Engineer: Our target is a SpoIIAA-like protein from Pontibacter, and the binder is an 87-residue minibinder. What makes this site hard?

Analyst: It mixes greasy and charged surface. The target offers Leu75, Val79, Ala82, Leu105, Leu109, Leu121 and Phe125, which call for snug nonpolar partners. Around them sit Glu86, Asp129, Lys87, Arg90, Arg112 and Arg122, where a misplaced charge could repel. All structures here are computed, and every change in binding is predicted, not measured.

Engineer: These are the starting sequences, and the starting binder is the first running best.
Target: MPATVLSDRQYHTALQEQHFSLRYYADDKLVCSEWRGVVPCDTLRQYSLYVCQFILDNNVELVLADYSRMIVPCLEDQVWVANRTEKLLRHSNVSRIASVLAPELFQPLGGRSSTDITIQLRLPFDLRDFTQKNDALNWLLAA
Starting binder: QRYAFSFGEDDDGDIRLEIVWSDDPDDRREFVKRAYEDIEDLIEDIQDRLDRGDDDDDDDELDRLRRAAWIFLWIKRSLKMVLFALR

Backbone model:
């Protein structure tokens, strides 16, 4: 299914690798990352730092991270990434982060959604999860 | 065989999570589920502290609580992803 929301928008491919790609839509101050397959541990950390530094260097405000085709990384690496992402992005202009996740992750487990937590705690940027990339893009690009 | 879930802050300010997995691989999914429930409780505790923070005038402490909540929110999602992978 092509992403019709972005089909007419200008972009620059910042990085294109087997397991990861990053597109930068400069007019929209948007980055779109896509993660695929089994990402080796060191590579996961490298790409995550690259994205954060790219966000800082280019004053990116909107982030889409498509994890829907990625095999789940080990928890230790995900924790490492969470810490680095928070430390770097606290200095950024990012306002919205949309994650695209496999639909199976929306099964009930109890607890509040990421959106509810973000709003209730008044976090500095809004983090939301989606099953459809176009829904995420519509939310990110809303005025 | 044991499960332990704990967190702390290291000298660099990183939120450190220590999860000790069972030697029994059949119990792994249950341990991740317990970690998910524990992280949810931590987020709720931070929310309660932020809601009562109107009599706390230290902006730095409120910022630290929000940063911790943000990191816990990411980790909660990570635990959910791991739970799915262990089905």
């Amino acid at each position: 299914m092509p992403a019709t929301v972005l089909s007419d928008r200008q972009y620059h491919t910042a990085l294109q690798e087997q397991h990861f790609s990053l597109r930068y839509y400069a007019d929209d101050k948007l980055v779109c990352s896509e993660w695929r397959g089994v990402v080796p541990c060191d590579t996961l950390r490298q790409y995550s730092l690259y994205v954060c530094q790219f966000i800082l260097d280019n004053n990116v405000e909107l982030v889409l991270a498509d994890y829907s085709r990625m095999i789940v990384p080990c928890l230790e690496d995900q924790v490492w990434v969470a810490n680095r992402t928070e430390k770097l992005l606290r200095h950024s202009n990012v306002s919205r982060i949309a994650s695209v996740l496999a639909p199976e992750l929306f099964q009930p487990l109890g607890g509040r959604s990421s959106t509810d937590i973000t709003i209730q705690l008044r976090l500095p940027f809004d983090l939301r999860d989606f099953t459809q990339k176009n829904d995420a893009l519509n939310w990110l690009l809303a005025a | 065989q044991r499960y332990a879930f704990s967190f702390g802050e290291d000298d660099d300010g990183d939120i450190r999570l220590e999860i000790v997995w069972s030697d029994d691989p059949d119990d792994r999914r249950e341990f991740v589920k317990r970690a998910y429930e524990d992280i949810e409780d931590l987020i709720e505790d931070i929310q309660d502290r932020l809601d009562r923070g109107d009599d706390d005038d230290d902006d730095d402490e409120l910022d630290r609580l929000r940063r911790a909540a943000w990191i816990f929110l990411w980790i909660k999602r990570s635990l959910k992803m791991v739970l799915f992978a262990l089905r």

Engineer: The first variant puts arginine in place of Gln47 on helix 1, and asparagine in place of Arg67 and phenylalanine in place of Trp70 on helix 2. In the binder, Gln47 bonds to the target's Arg112 and rests on Leu121, Arg67 pairs with Glu86, and Trp70 covers Thr85, Glu86, Leu123 and Phe125. Do these mutations render the binder less effective at binding the target?

Analyst: No; it is predicted to be equally effective, so the running best stays. The new Arg47 hydrogen-bonds to the target's Gln120, Asn67 keeps only packing against Glu86, and Phe70 still covers Thr85, Glu86 and Phe125 while reaching Leu127. A likely reason is that phenylalanine preserves an aromatic face at position 70.

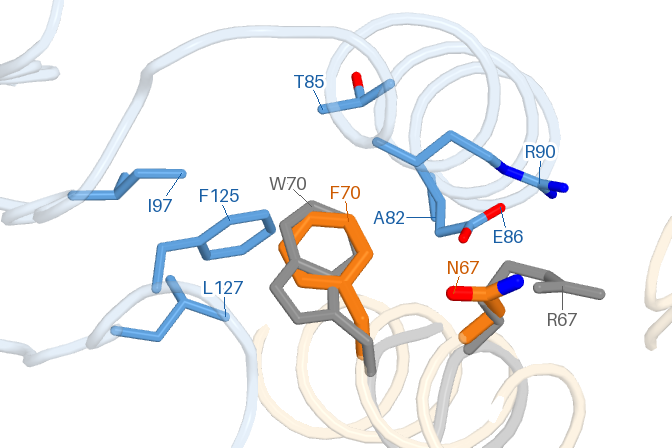
Phenylalanine in place of Trp70 and asparagine in place of Arg67, near target residues Thr85, Glu86, Arg90 and Phe125; old side chains are gray, new ones orange and the target's residues blue. Here and below, any dashes link polar atoms that lie close in one sampled model; the text follows the consensus of the predictions, so the two can differ.

Engineer: Next come asparagine in place of Asp12, in a loop, and glutamine in place of Lys76 and asparagine in place of Leu79, both on helix 2. Asp12 uses its backbone to bond to the target's Lys87, Lys76 bonds to the backbone of Arg112, and Leu79 sits on Leu75. How does this variant look for binding?

Analyst: Poor; binding is predicted to deteriorate, and the running best is kept. Asn12 retains its backbone bond. Gln76 moves to the backbone of the target's Gln107 and lies against Leu109, while Asn79 has only a faint contact with Gln78. Polar asparagine is probably a weak substitute for leucine beside Leu75, though the three mutations are not separated.

Engineer: Now three helix 2 mutations: tryptophan in place of Arg67, lysine in place of Ser78 and glutamate in place of Lys80. Arg67 pairs with the target's Glu86, Ser78 bonds to Gln78, and Lys80 bonds to the backbone of Leu105 and lies along Leu105 and Leu109. Would the binder bind better or worse?

Analyst: Worse, apparently, by prediction; the running best is unchanged. Trp67 does spread over the target's Glu86, Arg90, Pro124 and Phe125, and Lys78 still covers Gln78. Glu80, however, has only slight contact with Leu105 and Leu109. The lost lysine contacts may outweigh the tryptophan's gains, but the trio leaves this open.

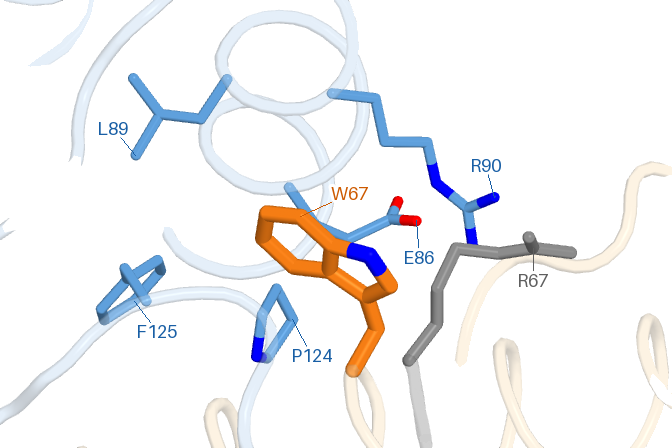
Tryptophan in place of Arg67, near target residues Glu86, Arg90, Pro124 and Phe125.

Engineer: This one has leucine in place of Tyr36 on helix 1, proline in place of Arg77 on helix 2 and glutamine in place of Arg87 at the tail. Tyr36 rests on the target's Leu109, Arg77 bonds to Ser99, covers Leu101 and pairs with Asp129, and Arg87 grazes Glu104 and Gln107. Claim: this variant and the running best bind the target about equally. True or false?

Analyst: True, about equally, as predicted, and the running best stays. Leu36 only skims the target's Leu109, Gln87 has no lasting contact, and Pro77 keeps Leu101 but loses the polar partners. That retained nonpolar contact may help explain the tie, which is still surprising because proline usually disfavors a helix.

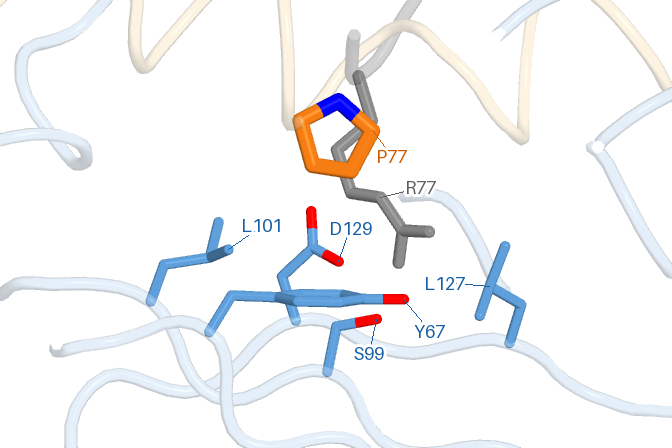
Proline in place of Arg77, near target residues Ser99, Leu101 and Asp129.

Engineer: Take leucine in place of Ile15 on strand 2 and glutamate in place of Lys76 on helix 2. Ile15 makes a backbone bond to the target's Asn83, and Lys76 bonds to the backbone of Arg112. Is this binder improved by the pair?

Analyst: It appears not; binding is predicted to worsen, and the running best carries on. Leu15 keeps the backbone bond to the target's Asn83. Glu76 has only marginal contact with Arg112 and Ile117. The contacts do not clearly explain the result, since the binder also gains a salt bridge from Asp51 to Arg122.

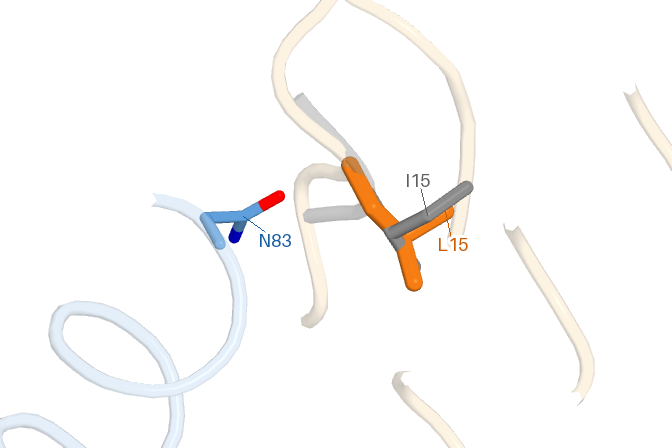
Leucine in place of Ile15, near target residue Asn83.

Engineer: Two neighbors on helix 2 change together: tryptophan in place of Arg66 and asparagine in place of Arg67. Arg66 bonds to the backbone of the target's Leu121 and rests on Leu123, while Arg67 pairs with Glu86. What are they likely to do to binding?

Analyst: Likely diminish it, and by a large margin in the predictions. The running best remains. The model gives no trustworthy placement for this variant, so its new contacts cannot be read. Because asparagine at 67 appears in an earlier variant that ties, bulky tryptophan at 66 is the likelier problem, though the pair itself may matter.

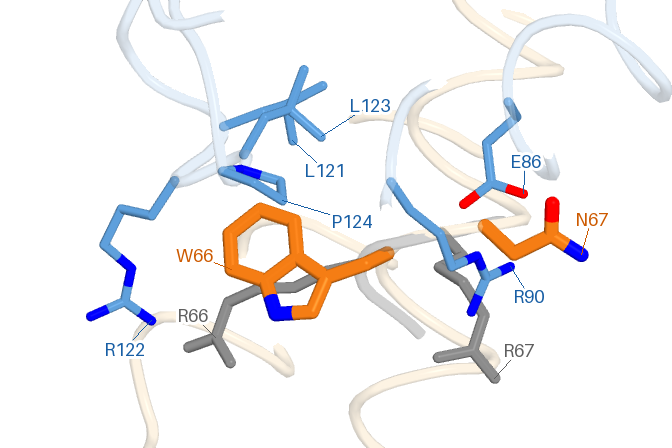
Tryptophan in place of Arg66 and asparagine in place of Arg67, near target residues Glu86, Arg90, Leu121 and Leu123.

Engineer: Next are glutamine in place of Asp12 in the loop, tryptophan in place of Ile46 on helix 1 and tryptophan in place of Met81 on helix 2. Asp12 has its backbone bond to the target's Lys87, Ile46 lightly meets Leu121, and Met81 covers Val72 and Leu105. Do these mutations render the binder less effective?

Analyst: No; predicted equally effective, with the running best retained. Gln12 preserves the backbone bond, and Trp46 loses touch with the target. Trp81 spreads across the target's Tyr67, Met70, Val72, Pro73 and Leu105. Its larger nonpolar surface may be offset by losses elsewhere, including the bond from Gln47 to Arg112.

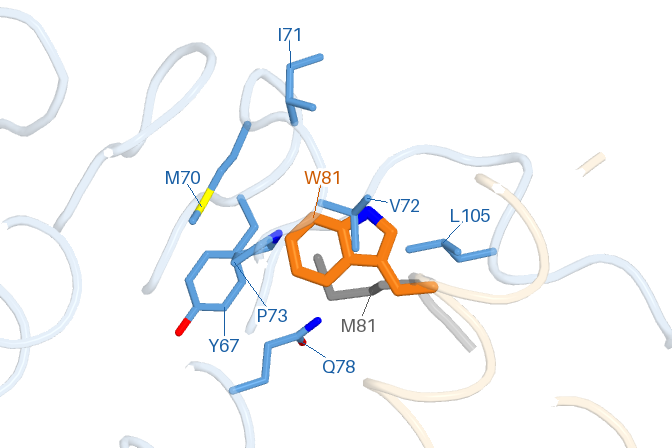
Tryptophan in place of Met81, near target residues Tyr67, Met70, Val72, Pro73 and Leu105.

Engineer: Now arginine in place of Gln47 on helix 1, with phenylalanine in place of Trp74 and leucine in place of Phe84 on helix 2. Gln47 bonds to the target's Arg112 and sits on Leu121, Trp74 rests on Ala82 and Thr85, and Phe84 on Glu104 and Leu105. How does the variant look for binding?

Analyst: Promising: binding is predicted to improve, and this variant becomes the running best. Arg47 bonds to the target's Gln120 and lies against Ile117, Phe74 keeps Ala82 and Thr85 and adds Ile97, and Leu84 keeps Glu104. A smaller aromatic ring may fit better beside Ala82, but the credit belongs to the set.

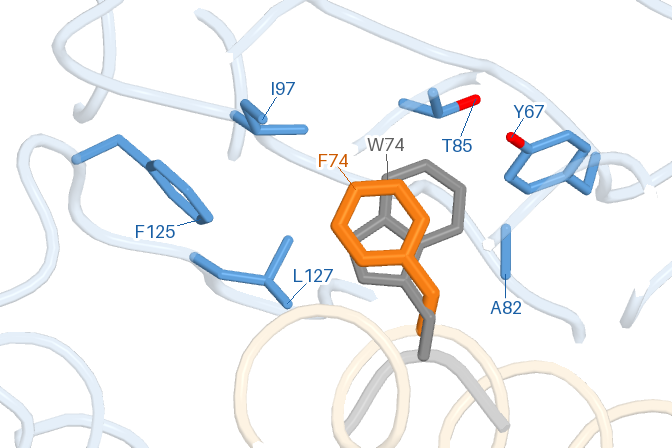
Phenylalanine in place of Trp74, near target residues Ala82, Thr85 and Ile97.

Engineer: On that new background, try phenylalanine in place of Trp21 in a loop and methionine in place of Lys33 on helix 1. Trp21 brushes the target's Leu75, and Lys33 brushes Pro108. Would the binder bind better or worse?

Analyst: Worse, apparently, and far worse by prediction, so the running best holds. No reliable placement emerges, which leaves the new contacts undefined. The slight contacts of the old residues do not explain so large a drop.

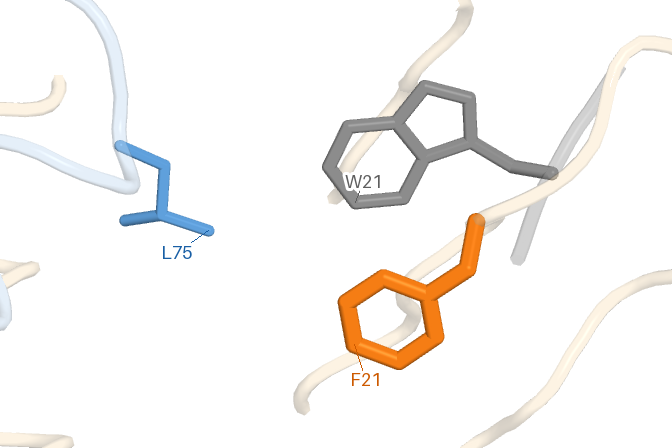
Phenylalanine in place of Trp21, laid onto the earlier design's pose, near target residue Leu75.

Engineer: Arginine in place of Leu17 on strand 2 is joined by valine in place of Leu83 on helix 2. Leu17 lightly meets the target's Val79, and Leu83 rests on Leu109. Claim: this variant and the running best bind about equally. True or false?

Analyst: False; the variant is predicted to bind far worse, and the running best is kept. Arg17 finds no stable partner on the target, whereas Val83 still covers Leu109. Placing a charge where a nonpolar side chain faced Val79 is a plausible cause, though the pair is not separated and the old contact was slight.

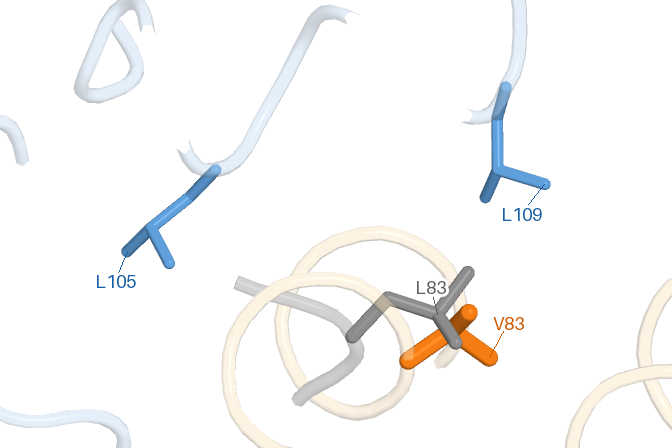
Valine in place of Leu83, near target residues Leu105 and Leu109.

Engineer: Three nonpolar swaps follow: leucine in place of Ile43 on helix 1, and phenylalanine in place of Trp70 and valine in place of Ile71 on helix 2. Ile43 rests on the target's Ile117, Trp70 spreads from Glu86 and Leu89 to Phe125, and Ile71 covers Ala82, Asn83 and Glu86. Is this binder improved?

Analyst: It appears so, by prediction, and this variant is the new running best. Leu43 now just meets the target's Leu121, Phe70 sits on Ala82, Thr85, Glu86 and Phe125, and Val71 keeps Ala82 and Asn83. The trimmer side chains may fit more closely around Ala82, but no single mutation can claim the gain.

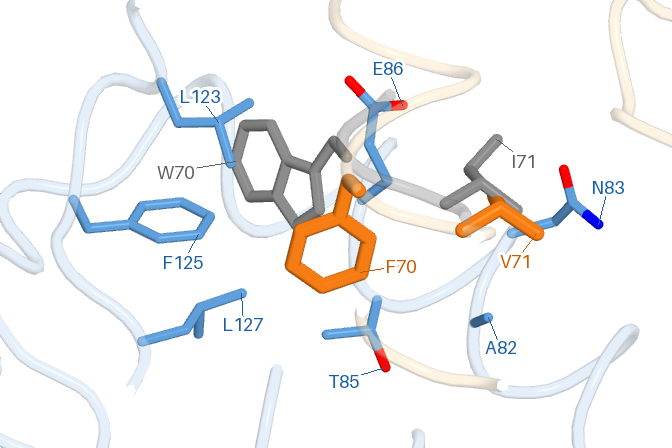
Phenylalanine in place of Trp70 and valine in place of Ile71, near target residues Ala82, Asn83, Glu86 and Phe125.

Engineer: Serine in place of Glu40 on helix 1 comes with lysine in place of Arg66 and valine in place of Arg77 on helix 2. Glu40 pairs with the target's Arg112, Arg66 skims Leu121 through Leu123, and Arg77 bonds to Tyr67 and covers Ser99 and Leu101. What are these likely to do to binding?

Analyst: Likely nothing, by prediction; the running best stays put. Ser40 hardly meets the target's Arg112, Lys66 rests on Leu123, and Val77 keeps Leu101 alone. As with proline at 77, holding on to Leu101 may soften the loss of arginine's polar contacts.

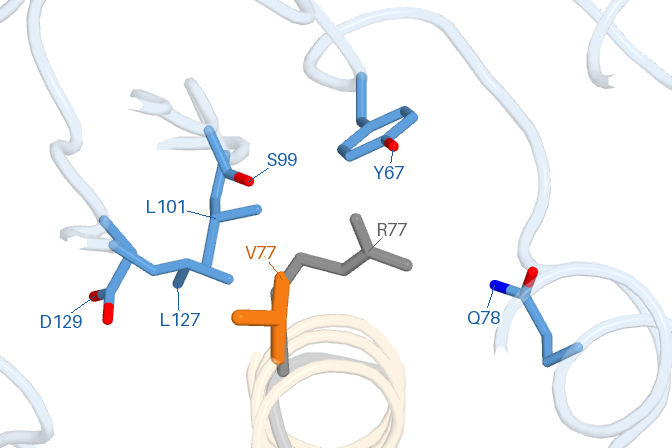
Valine in place of Arg77, near target residues Tyr67, Ser99 and Leu101.

Engineer: Consider glutamine in place of Arg66 and arginine in place of Lys76, both on helix 2. Arg66 lightly meets the target's Leu121, Arg122 and Leu123, and Lys76 lightly meets Ser113. Do they render the binder less effective?

Analyst: No, more effective by prediction, and this variant takes over as the running best. Gln66 bonds to the backbone of the target's Arg122 and rests on Leu123, while Arg76 has slight contact with Ile117 and Thr118. Removing a positive charge near Arg122 is a plausible benefit of glutamine, though the two mutations arrive together.

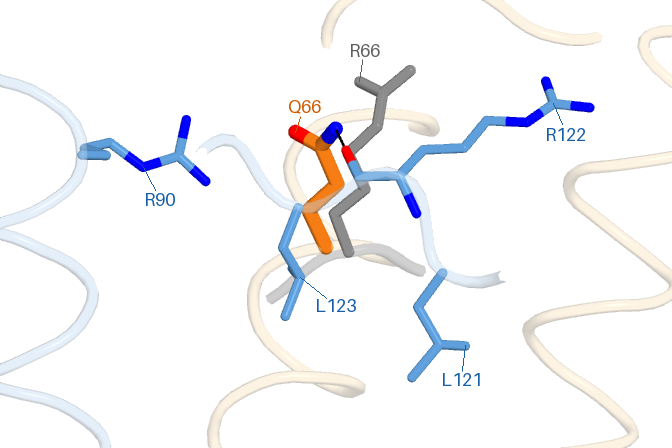
Glutamine in place of Arg66, near target residues Leu121, Arg122 and Leu123.

Engineer: On this background, place tyrosine in place of Arg29 on helix 1 and leucine in place of Phe74 on helix 2. Arg29 has no lasting contact with the target, and Phe74 covers Gln78, Val81 and Ala82. How does it look for binding?

Analyst: Poor; binding is predicted to deteriorate, so the running best stands. Tyr29 is as detached as the arginine was. Leu74 rests on the target's Ala82 and Thr85, losing Gln78 and Val81, and the binder's Asp63 loses its contacts with Arg90. Loss of the aromatic ring is the likelier cause, though not an isolated one.

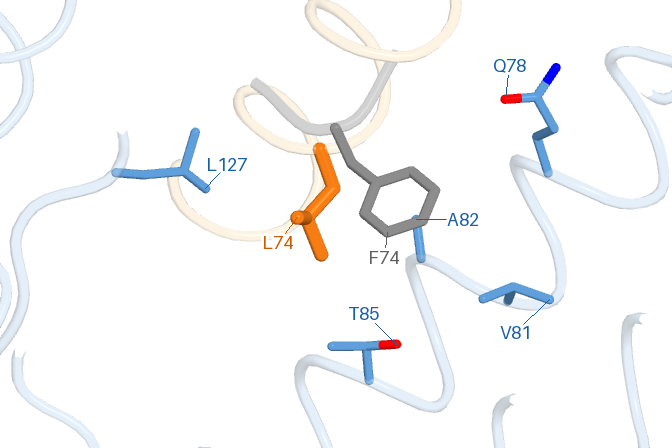
Leucine in place of Phe74, near target residues Gln78, Val81, Ala82 and Thr85.

Engineer: Here tyrosine replaces Leu17 on strand 2, methionine replaces Leu43 on helix 1, and tyrosine replaces Arg77 on helix 2. Leu17 rests on the target's Val79, Leu43 grazes Ile117 and Leu121, and Arg77 bonds to Tyr67 while covering Ser99, Leu101 and Asp129. Would the binder bind better or worse?

Analyst: Worse, apparently, and by a wide margin in the predictions; the running best is unchanged. Tyr17 covers both Leu75 and Val79 on the target, Met43 just meets Leu121, and Tyr77 is left with a bond to Asp129. Unlike proline and valine, tyrosine at 77 loses Leu101, which may contribute, but the trio hides each share.

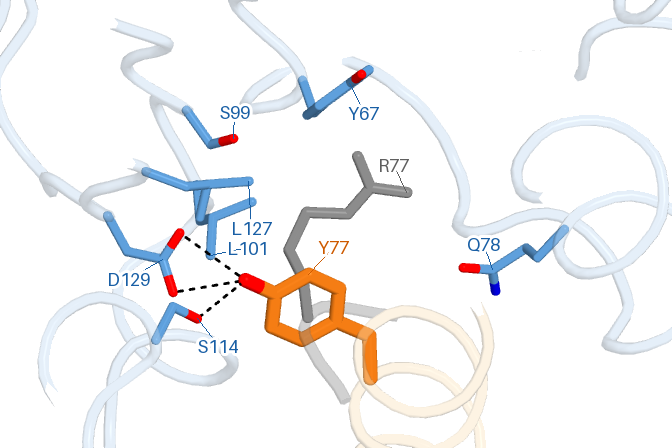
Tyrosine in place of Arg77, near target residues Tyr67, Ser99, Leu101 and Asp129.

Engineer: Tyrosine in place of Glu44 on helix 1 is paired with leucine in place of Phe74 on helix 2. Glu44 only grazes the target's Ile117, while Phe74 covers Gln78, Val81 and Ala82. Claim: the variant and the running best bind about equally. True or false?

Analyst: False; the variant is predicted to bind worse, and the running best remains. Tyr44 gains a firm contact with the target's Ile117, but Leu74 again shifts to Ala82 and Thr85, and Asp63 again loses Arg90. The missing aromatic ring at 74 may outweigh the new one at 44.

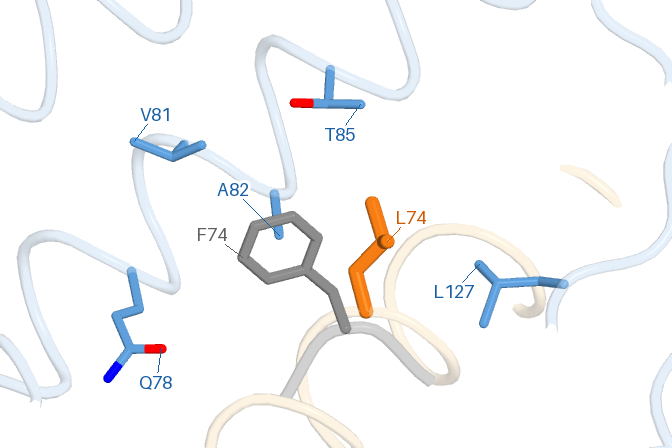
Leucine in place of Phe74, in the variant that also has tyrosine in place of Glu44, near target residues Gln78, Val81, Ala82 and Thr85.

Engineer: The same two mutations, tyrosine in place of Glu44 and leucine in place of Phe74, now join asparagine in place of Asp51 on helix 1. Glu44 grazes the target's Ile117, Asp51 forms a salt bridge with Arg122, and Phe74 covers Gln78, Val81 and Ala82. Is this binder improved?

Analyst: It appears not; binding is predicted to worsen, and the running best is retained. Tyr44 covers the target's Arg112 and Ile117 and bonds to the backbone of Ser113. Asn51 bonds to Arg122 and to the backbone of Gln120. Leu74 makes the same shift as before, so extra polar contacts on helix 1 do not seem to compensate for losing the ring.

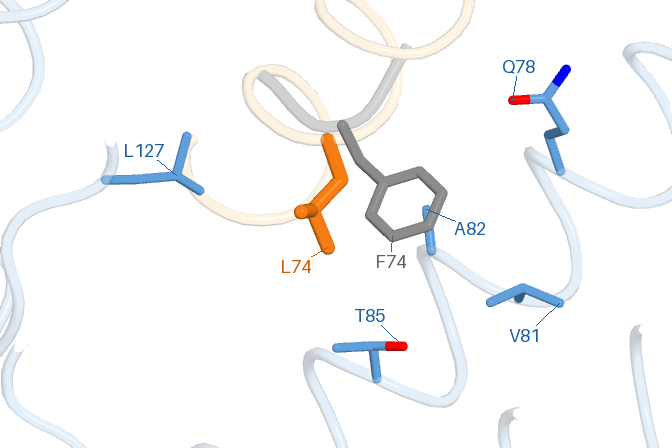
Leucine in place of Phe74, in the variant that also has asparagine in place of Asp51, near target residues Gln78, Val81, Ala82 and Thr85.

Engineer: Try serine in place of Gly8 on strand 1, arginine in place of Pro25 on helix 1 and valine in place of Leu84 on helix 2. Gly8 and Pro25 have no lasting contact with the target, and Leu84 rests on Leu105 and Phe106. What are they likely to do to binding?

Analyst: Likely diminish it, by prediction; the running best carries on. Ser8 and Arg25 stay clear of the target. Val84 rests on Glu104 instead of Leu105 and Phe106, perhaps because its side chain is shorter. Effects of the two distant mutations on the binder's own fold cannot be excluded.

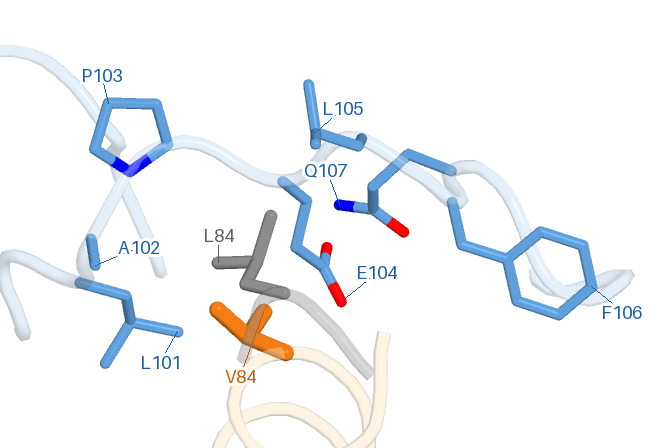
Valine in place of Leu84, near target residues Glu104, Leu105 and Phe106.

Engineer: Now threonine in place of Leu17 on strand 2, asparagine in place of Asp51 on helix 1 and tyrosine in place of Leu73 on helix 2. Leu17 rests on the target's Val79, Asp51 pairs with Arg122, and Leu73 covers Thr118, Leu121 and Leu127. Do they render the binder less effective?

Analyst: Yes, far less effective by prediction, and the running best is kept. Thr17 only skims the target's Val79, Asn51 keeps a hydrogen bond to Arg122 without the charge, and Tyr73 gains a bond to Asp129 but loses Leu121. Weaker nonpolar contact at 17 and 73 is a plausible cause, shared in unknown proportions.

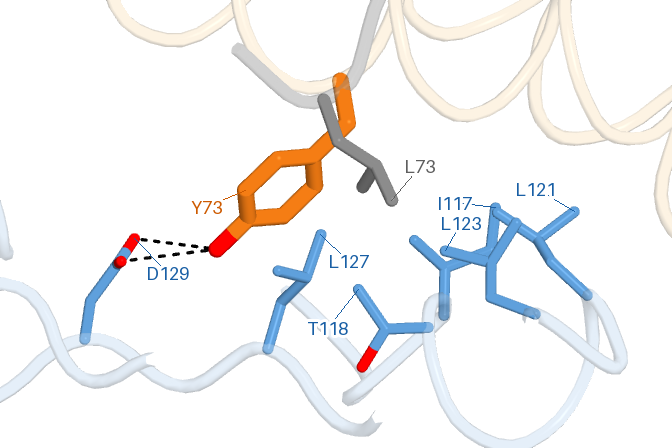
Tyrosine in place of Leu73, near target residues Thr118, Leu121, Leu127 and Asp129.

Engineer: Which design is the overall best?

Analyst: It is the variant that brought in Gln66 and Arg76, on top of the two earlier improved sets. It is predicted to bind far better than the starting binder.
Final binder: QRYAFSFGEDDDGDIRLEIVWSDDPDDRREFVKRAYEDIEDLLEDIRDRLDRGDDDDDDDELDRLQRAAFVFLFIRRSLKMVLLALR

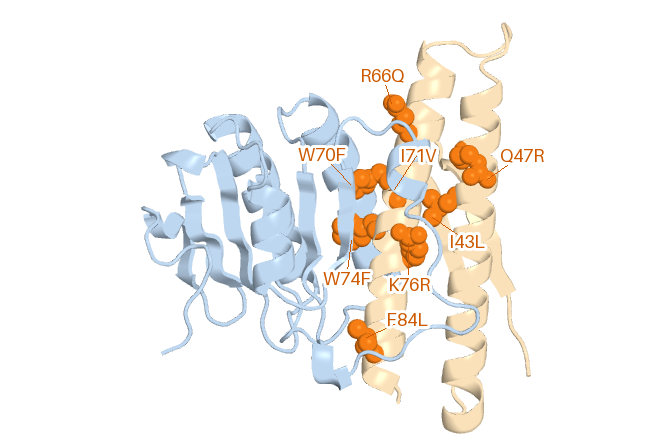
The whole final complex, with the target pale blue, the binder pale orange and the side chains that differ from the start shown as orange spheres.

Engineer: What does this target want from a binder?

Analyst: The predictions favor a helix 2 that carries most of the interface with close-fitting nonpolar side chains. Phenylalanine suits positions 70 and 74, around the target's Ala82. At 74 the case is strongest: all three variants with leucine there are predicted to be worse, though each has companion mutations. Valine at 71, and leucine at 73 and 84, complete the favored set, with leucine at 84 reaching Leu105 and Phe106.

On strand 2, leucine at 17 is the safest choice beside Val79. Arginine, tyrosine and threonine there all belong to variants predicted to be far worse, but none was tried alone.

Around the rim, polar groups should match their neighbors. In the final model, Asp51 and Asp63 pair with the target's Arg122 and Arg90, Arg67 with Glu86, and Lys80 with Asp129. Arginine at 47 and glutamine at 66 sit in improved sets. Position 77 looks more forgiving, since proline and valine both appear in variants that tie.

What to avoid, on this evidence, is leucine at 74, polar or charged replacements for leucine at 17, and tryptophan at 66, the last judged from one double mutation. Nor is more contact a reliable guide: broad tryptophans at 67 and 81 bring no predicted gain.